A binder at this site on a cupin type-2 domain-containing protein had to cover hydrophobic side chains scattered over several loops while also accommodating the charged residues and exposed backbone between them. All structures and outcomes here were computed rather than measured, so read every effect on binding as a prediction.

Target sequence: MYQLNRYNEMKITEVAQLESVKNPHNVDVRKVFEAPDTSAVVITLKPGESLKKHVTPVAVFFYVLEGTGVVETGEERQSVGRDSVVESPAMIAHTWKNESNAVVRILVVKILTTGKGKDTRLR

Starting minibinder, 74 residues: SLADDMRLMRKAAKKSLPEGKAKFRAVQRALRTLERKRREAGGDEEDPAVVAADDAFDRATRSFARVIMREQVV

Predicted structure:
Amino acid sequence: MYQLNRYNEMKITEVAQLESVKNPHNVDVRKVFEAPDTSAVVITLKPGESLKKHVTPVAVFFYVLEGTGVVETGEERQSVGRDSVVESPAMIAHTWKNESNAVVRILVVKILTTGKGKDTRLR
Amino acid sequence: SLADDMRLMRKAAKKSLPEGKAKFRAVQRALRTLERKRREAGGDEEDPAVVAADDAFDRATRSFARVIMREQVV
């Protein structure tokens, strides 16, 4: 039981104290949660920054923490502000762009869902 | 469609590390087995061998997705 003992207690992580990880998008990305079937990061986009468009084979949702970003998923493009959630199905290309003059911060959560017969892994 | 999904998974596998590529090959093998069992059963989706092959294809696909999810930081 590798991690259970240390940790029948709350774990608190201050994102500002984390280091950004090197990534192909060359933007600030900080890992905030990792489990076998779930991961979460906080990305920070300075004005003019963007993610490279990519396809993820698991379901993703985004929570805009700060600012207003432009999300592109599939054929859709939307401007999304603070305190909003965007859901993107598995196997749909997505990206975020900061076309504003302020910082955009987004929580990105990837979830490999369970359930035989669900279309969560494929479209 | 399944064909579209397989094309997209292949694209992700081409950009992945060796483990992701290996998992995609396992998906491909599982799909070929499923297709063969379907033909042997005359299209009967309730045939036990078809059900088992479908379950194996699902497991292979999920295993691939898990590896790719971990490789993609974002």

In the starting model, the binder's helix 1 rested against target Met91, helix 3 ran past target Pro57, Leu112 and Asp37, and the C-terminal tail reached target His25 and Val29. Each mutant was built on and compared with the baseline, meaning the best design up to that point.

## Mutant 1: D58Q

Binder Asp58, in helix 3, had no steady contact with the target. Changing it to glutamine left predicted binding about the same, and the mutation was not kept. Gln58 found no partner either, so the charge here seemed to matter little. Elsewhere, binder Arg70 lost its hydrogen bond to target Pro36.

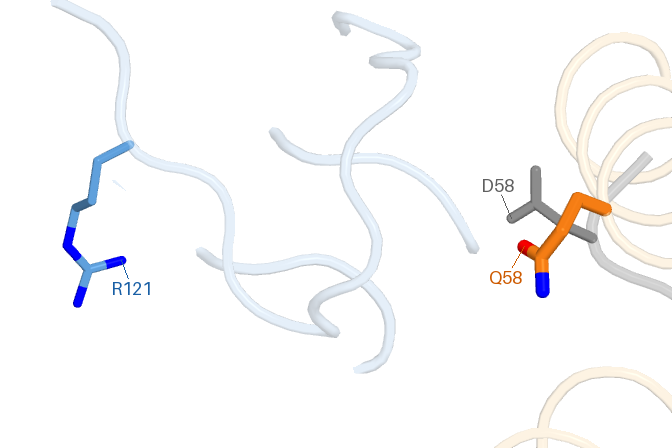
D58Q near target Arg121, with the old side chain in gray, the new one in orange and the target in blue. Throughout, dashed lines are the polar contacts of just the one model drawn; the text follows the consensus of the predictions, so the two can differ.

## Mutant 2: R62M/Q72F

Binder Arg62 lay against target Leu112 and hydrogen-bonded to the Thr113 backbone, while Gln72 in the tail hydrogen-bonded to target Val55, Thr56 and Lys110. The double mutant came out behind in the prediction. It gave no reliable bound structure, so the loss of polar side-chain bonds was only a possible explanation.

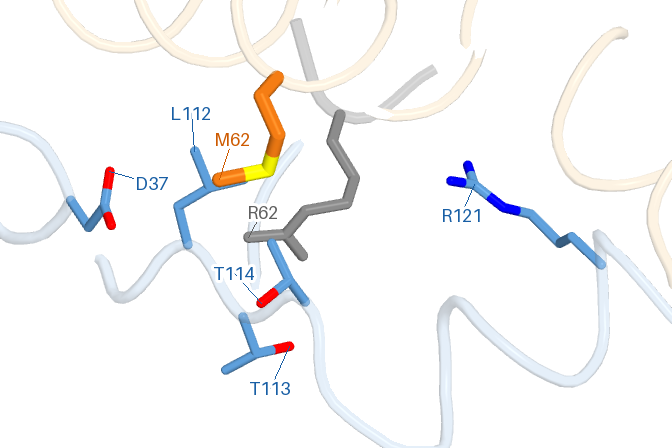
R62M with target Asp37, Leu112, Thr113 and Thr114.

## Mutant 3: R70H

Arg70, at the end of the binder's helix 3, hydrogen-bonded to the backbone of target Pro36. Histidine was predicted to strengthen binding, and R70H entered the baseline. His70 kept that bond, added hydrogen bonds to target Glu34 and the Ala35 backbone, and leaned on Glu34. A compact polar ring probably matched these closely spaced groups better than a long, flexible arginine. Meanwhile, binder Met69 gained a backbone hydrogen bond to target Lys110 as binder Val74 lost its own.

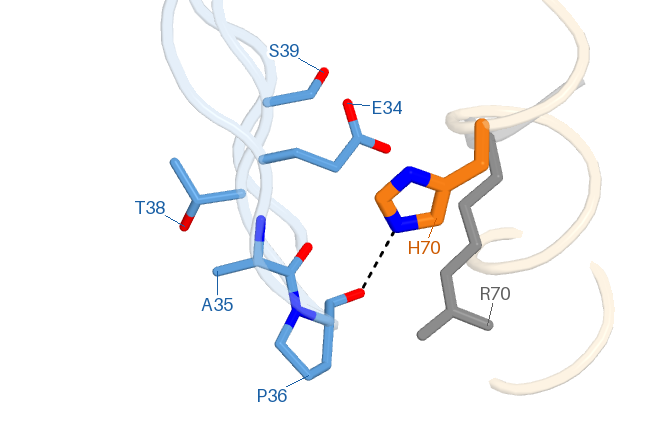
R70H beside target Glu34, Ala35 and Pro36.

## Mutant 4: H70W/V73Y

Large aromatics replaced binder His70, which bonded to target Glu34 through Pro36, and binder Val73, which touched target Asn23 and Val29. Predicted binding weakened sharply. The binder could not be placed with confidence; crowding was plausible, but neither position could be singled out.

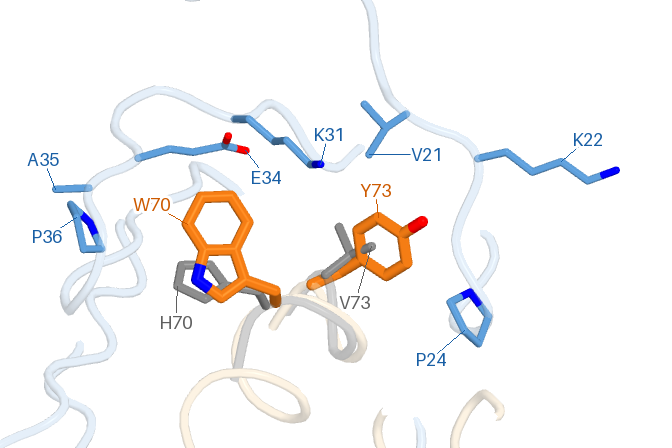
H70W/V73Y among target Val21, Lys22, Lys31, Glu34 and Pro36.

## Mutant 5: M69Y

Binder Met69 nestled among target Asp37, Thr38, Val58 and Lys110. With tyrosine there, the design fell far behind in the prediction. No trustworthy complex emerged, but the baseline contacts suggested that flexible methionine fitted a space that a wide, rigid ring could not.

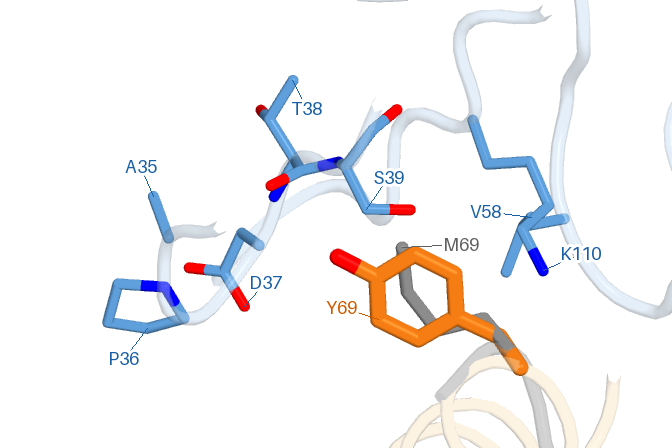
M69Y with target Asp37, Thr38, Val58 and Lys110.

## Mutant 6: D4H

Asp4, early in the binder's helix 1, made no consistent target contact. The histidine mutant finished about level in the prediction, leaving the baseline unchanged. His4 did not engage the target either, which fitted the lack of effect.

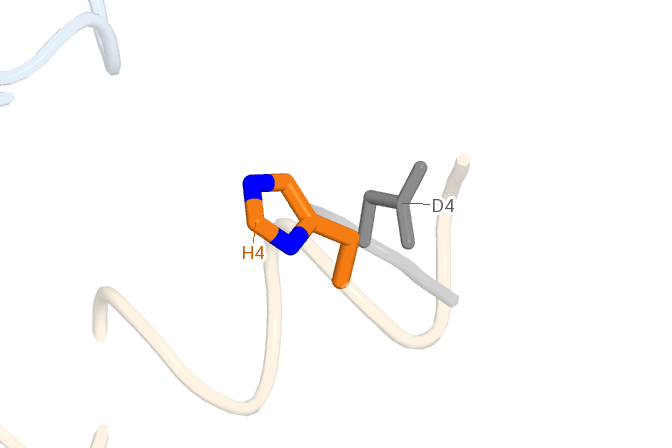
D4H, with no target residue near enough to be drawn.

## Mutant 7: D4H/L8V

The same mutation at non-contacting Asp4 was paired with a shortening of binder Leu8, which touched target Val55 and Met91. This pair came out ahead in the prediction, and both mutations were carried forward. Val8 retained leucine's partners, His4 hydrogen-bonded to the target's Met91 backbone, and binder Asp5 also met Met91. Because D4H alone had been neutral, the smaller valine may have let helix 1 settle within bonding distance. L8V was not tested alone, so the gain could have required both.

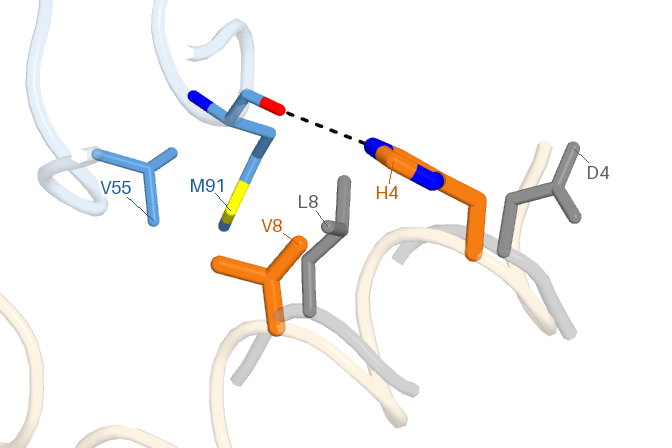
D4H/L8V facing target Val55 and Met91.

## Mutant 8: R62M/A65N

In this baseline, binder Arg62 touched target Leu112 and Thr114 and bonded to the Thr113 backbone, while binder Ala65 sat against target Pro57. The mutations were predicted to weaken binding greatly. Met62 stayed on the same loop without the hydrogen bond, and Asn65 contacted Pro57 and Leu112. The cost could have come from the missing bond, from a polar amide wedged between nonpolar groups, or from both.

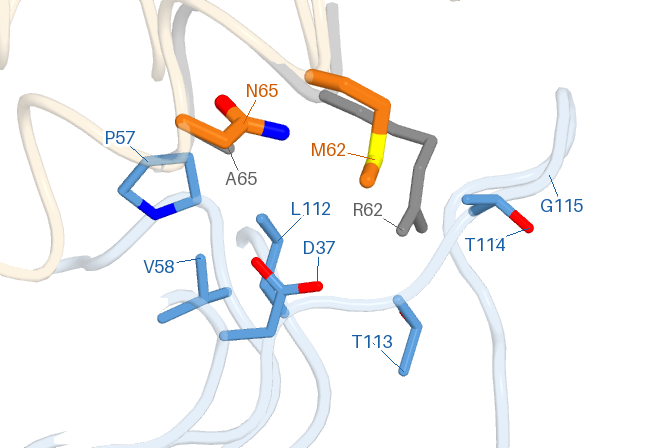
R62M/A65N with target Pro57, Leu112, Thr113 and Thr114.

## Mutant 9: V73D

Val73 in the binder's tail rested on target Asn23 and Val29. Aspartate put the design behind in the prediction. Asp73 left those partners and only grazed target Lys31, Val41 and Lys110, apparently giving up nonpolar packing without securing a salt bridge. A new backbone hydrogen bond from binder Val74 to target His25 did not compensate.

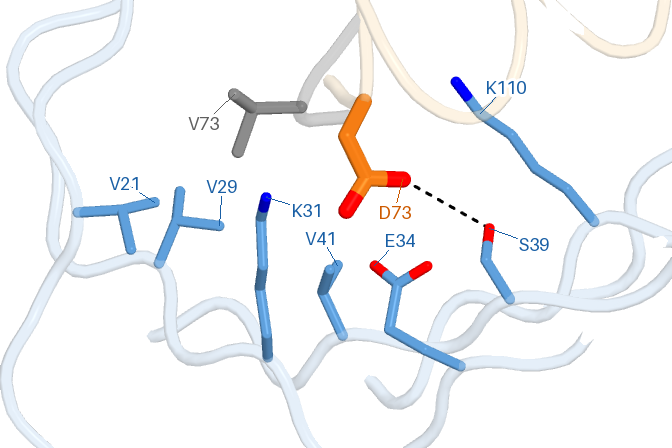
V73D near target Val29, Lys31, Val41 and Lys110.

## Mutant 10: M9D/R62L

Binder Met9 touched target Met91, and binder Arg62 engaged the target loop from Leu112 to Thr114. The prediction placed this mutant far behind the baseline. Asp9 still met Met91, but Leu62 kept only Leu112. Helix 1 also lost the His4 hydrogen bond and Val8's contact with target Val55. A charge beside methionine and a looser hold on the loop were both plausible causes.

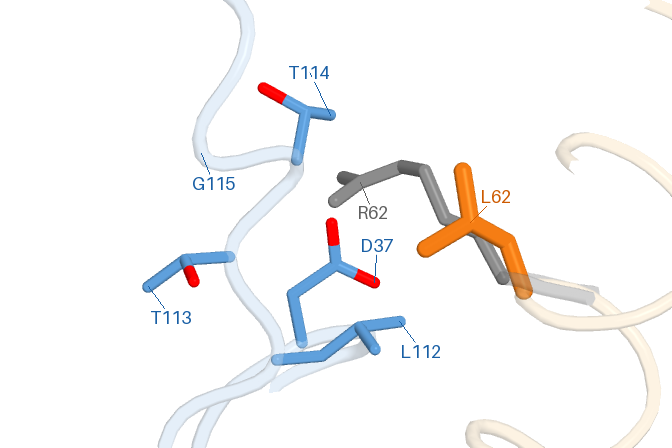
R62L with target Asp37 and the loop from Leu112 to Gly115.

## Mutant 11: V73E

Glutamate replaced binder Val73, the partner of target Asn23 and Val29. Modeled binding weakened. Glu73 merely brushed target Lys110, so its longer reach did not restore the packing that aspartate had also lost. Together, the acids suggested that this spot suited a nonpolar side chain better than a carboxylate, which prefers to stay hydrated.

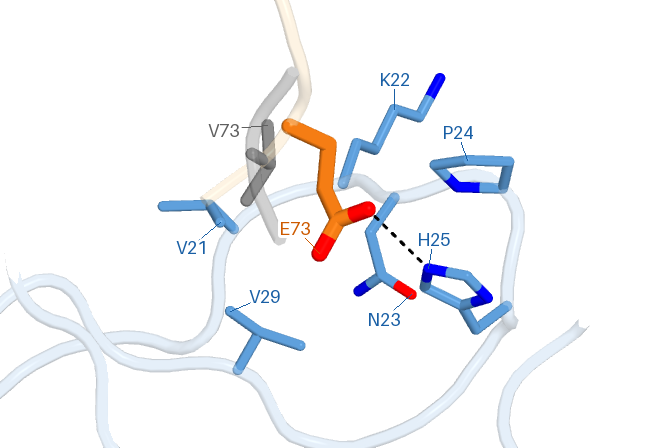
V73E alongside target Val21, Asn23, His25 and Val29.

## Mutant 12: A65L/H70I

Binder Ala65 touched target Pro57, and binder His70 hydrogen-bonded to target Glu34, Ala35 and Pro36. The more hydrophobic pair came out behind in the prediction. Leu65 spread onto target Val58 and Leu112, while Ile70 touched Glu34 but made none of histidine's hydrogen bonds. Either those bonds outweighed the added packing, or leucine was itself too bulky.

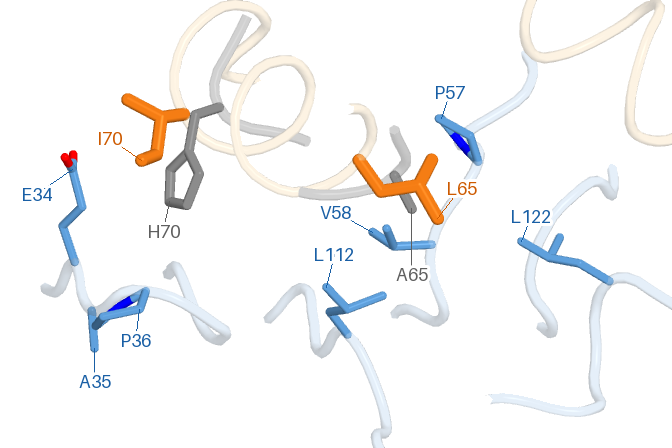
A65L/H70I with target Glu34, Pro36, Pro57, Val58 and Leu112.

## Mutant 13: A65G

This mutation removed the methyl group that binder Ala65 presented to target Pro57. It was predicted to weaken binding. Gly65 scarcely reached target Pro57 or Val58, although binder Phe64 now contacted Pro57. Glycine probably left a small gap, and its flexibility may also have destabilized helix 3.

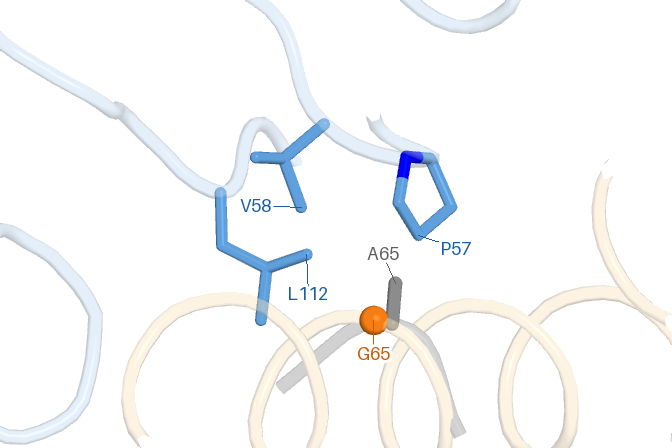
A65G opposite target Pro57, Val58 and Leu112.

## Mutant 14: A65Y/Q72W

Aromatics replaced binder Ala65, on target Pro57, and binder Gln72, which hydrogen-bonded to target Val55, Thr56 and Lys110. A large drop in predicted binding followed. Both rings contacted Pro57, and Tyr65 also reached target Leu112. Trp72 kept the backbone bond to Lys110 but lost the bonds to Val55 and Thr56, and binder Met9 came off target Met91. The added bulk may have displaced the binder while sacrificing well-matched polar contacts.

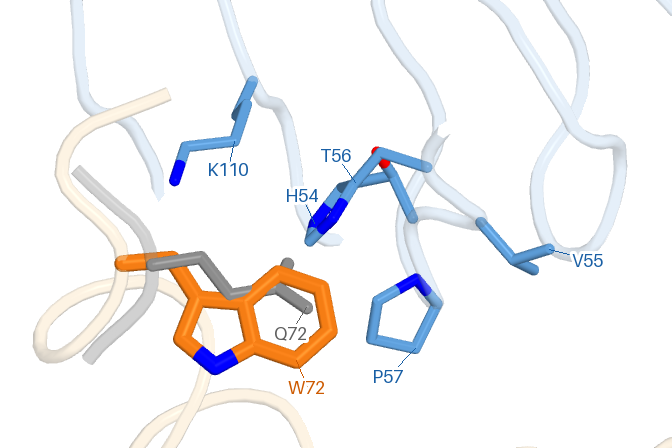
Q72W beside target Val55, Thr56, Pro57 and Lys110.

## Mutant 15: H4N

Binder His4 hydrogen-bonded to the backbone of target Met91. Asparagine made no clear difference to predicted binding, so histidine stayed. Asn4 had only a glancing contact with Met91, which suggested that this hydrogen bond contributed little by itself.

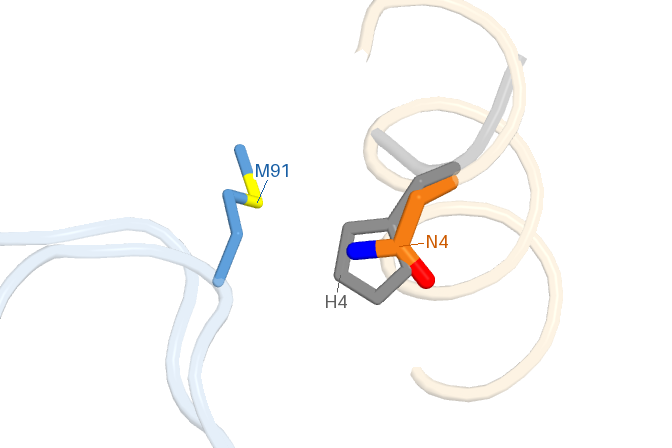
H4N next to target Met91.

## Mutant 16: A65D

Binder Ala65, resting on target Pro57, became an aspartate. The mutant trailed the baseline in the prediction. Asp65 still touched Pro57 and formed a salt bridge with target Lys118, while binder Met9 lost target Met91. The ion pair probably could not repay the cost of partly burying a charge and placing a poor helix former in helix 3.

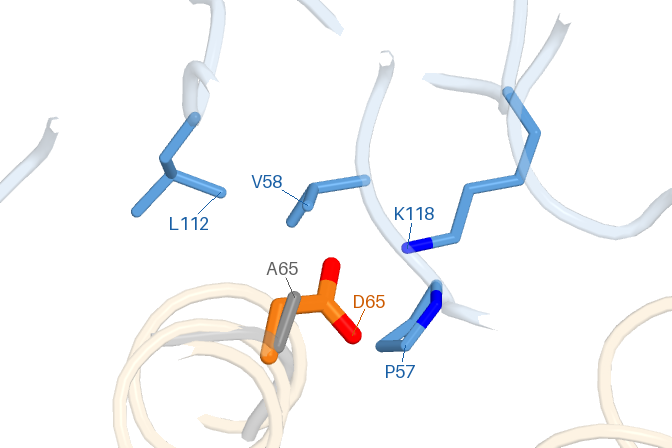
A65D with target Pro57, Val58, Leu112 and Lys118.

## Mutant 17: M9L/R66W

Binder Met9 contacted target Met91, while binder Arg66 lay against target Pro36 and Leu112 and formed a salt bridge with Asp37. Binding was predicted to be much weaker. Leu9 retained Met91. Trp66 kept Leu112 and hydrogen-bonded to the Pro36 backbone, but the salt bridge vanished, as did binder His70's bonds to the target backbone. These losses hinted at R66W, though neither mutation was tested alone.

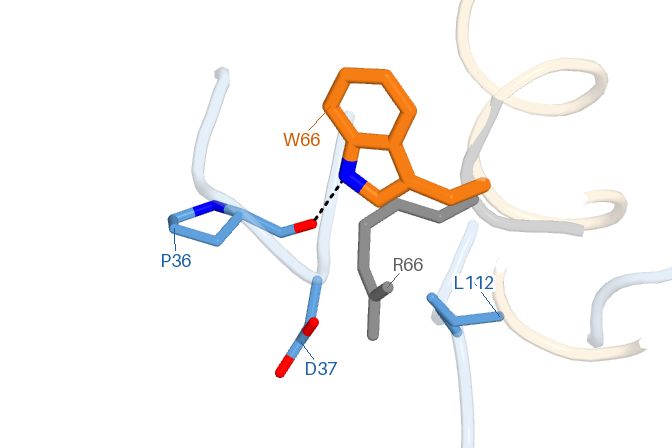
R66W among target Pro36, Asp37 and Leu112.

## Mutant 18: A12L

Ala12, a turn beyond Val8 on the binder's helix 1, had no stable target contact. Leucine moved the design ahead in the prediction and joined the baseline. Leu12 reached target Val55 and Pro57, with no contacts lost elsewhere. The longer side chain likely filled unused space and extended the hydrophobic patch, and leucine is also comfortable in a helix.

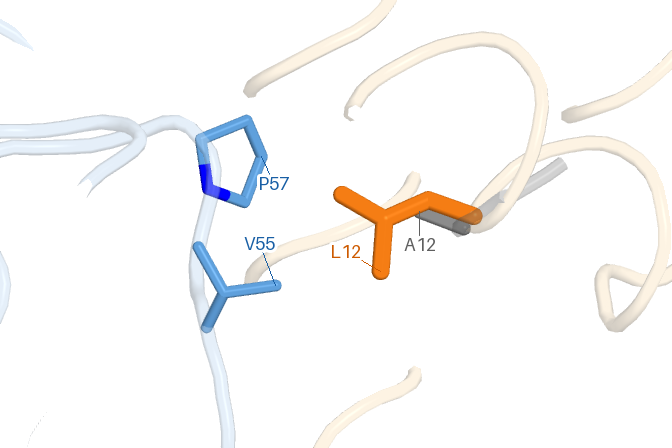
A12L facing target Val55 and Pro57.

## Mutant 19: V74K

The binder's terminal Val74 lay against target His25, Val29 and Ile43. Lysine left the design far behind in the prediction. Lys74 lost Val29 but reached target Leu51 and Val108 and hydrogen-bonded to His94, while binder Met69 lost its backbone bond to target Lys110. Pulling a charge out of water into largely nonpolar surroundings probably cost more than the new contacts returned.

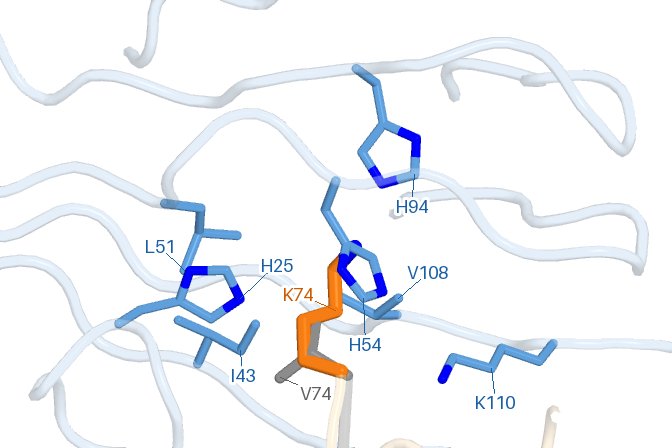
V74K with target His25, Ile43, Leu51, His94 and Val108.

## The resulting design

The best design carried D4H/L8V/A12L/R70H and came out far ahead of the start in the prediction.

Final sequence: SLAHDMRVMRKLAKKSLPEGKAKFRAVQRALRTLERKRREAGGDEEDPAVVAADDAFDRATRSFARVIMHEQVV

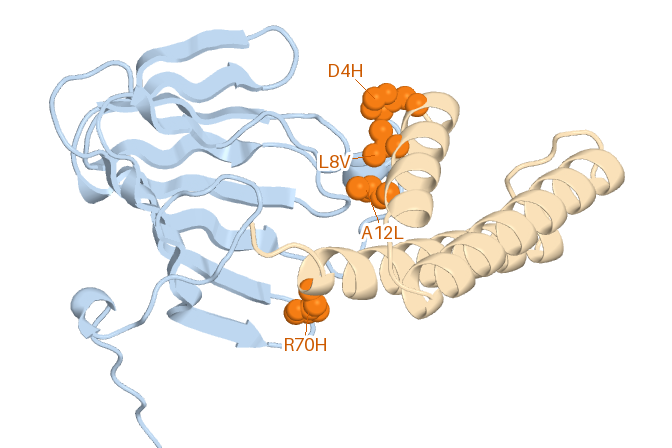
The whole final complex, with the target in pale blue, the binder in pale orange and the D4H/L8V/A12L/R70H side chains as orange spheres.

The predictions favored carefully sized nonpolar side chains over target Val55, Pro57 and Met91. Binder Val8, Met9, Leu12, Ala65 and Ile68 covered this patch, with histidine or asparagine acceptable at neighboring position 4. Position 12 benefited from a longer side chain, whereas position 65 did best as alanine: glycine and aspartate each fell behind, as did every double mutant with a larger residue there.

Around the patch, the models favored specific polar partners: binder His70 for target Glu34 and the adjoining backbone, Arg66 for target Asp37, and Gln72 for target Val55 and Thr56. Binder Arg62 lay along the target's Leu112 loop, although its hydrogen bond was absent from the final model. Support for keeping Arg62, Arg66 and Gln72 came only from double mutants.

The predictions also favored flexible methionine at binder position 69 and small hydrophobic valines at 73 and 74. They argued against acids at 73, lysine at 74 and bulky aromatics at the already engaged positions tested in helix 3 and the tail, even when those substitutions brought new contacts.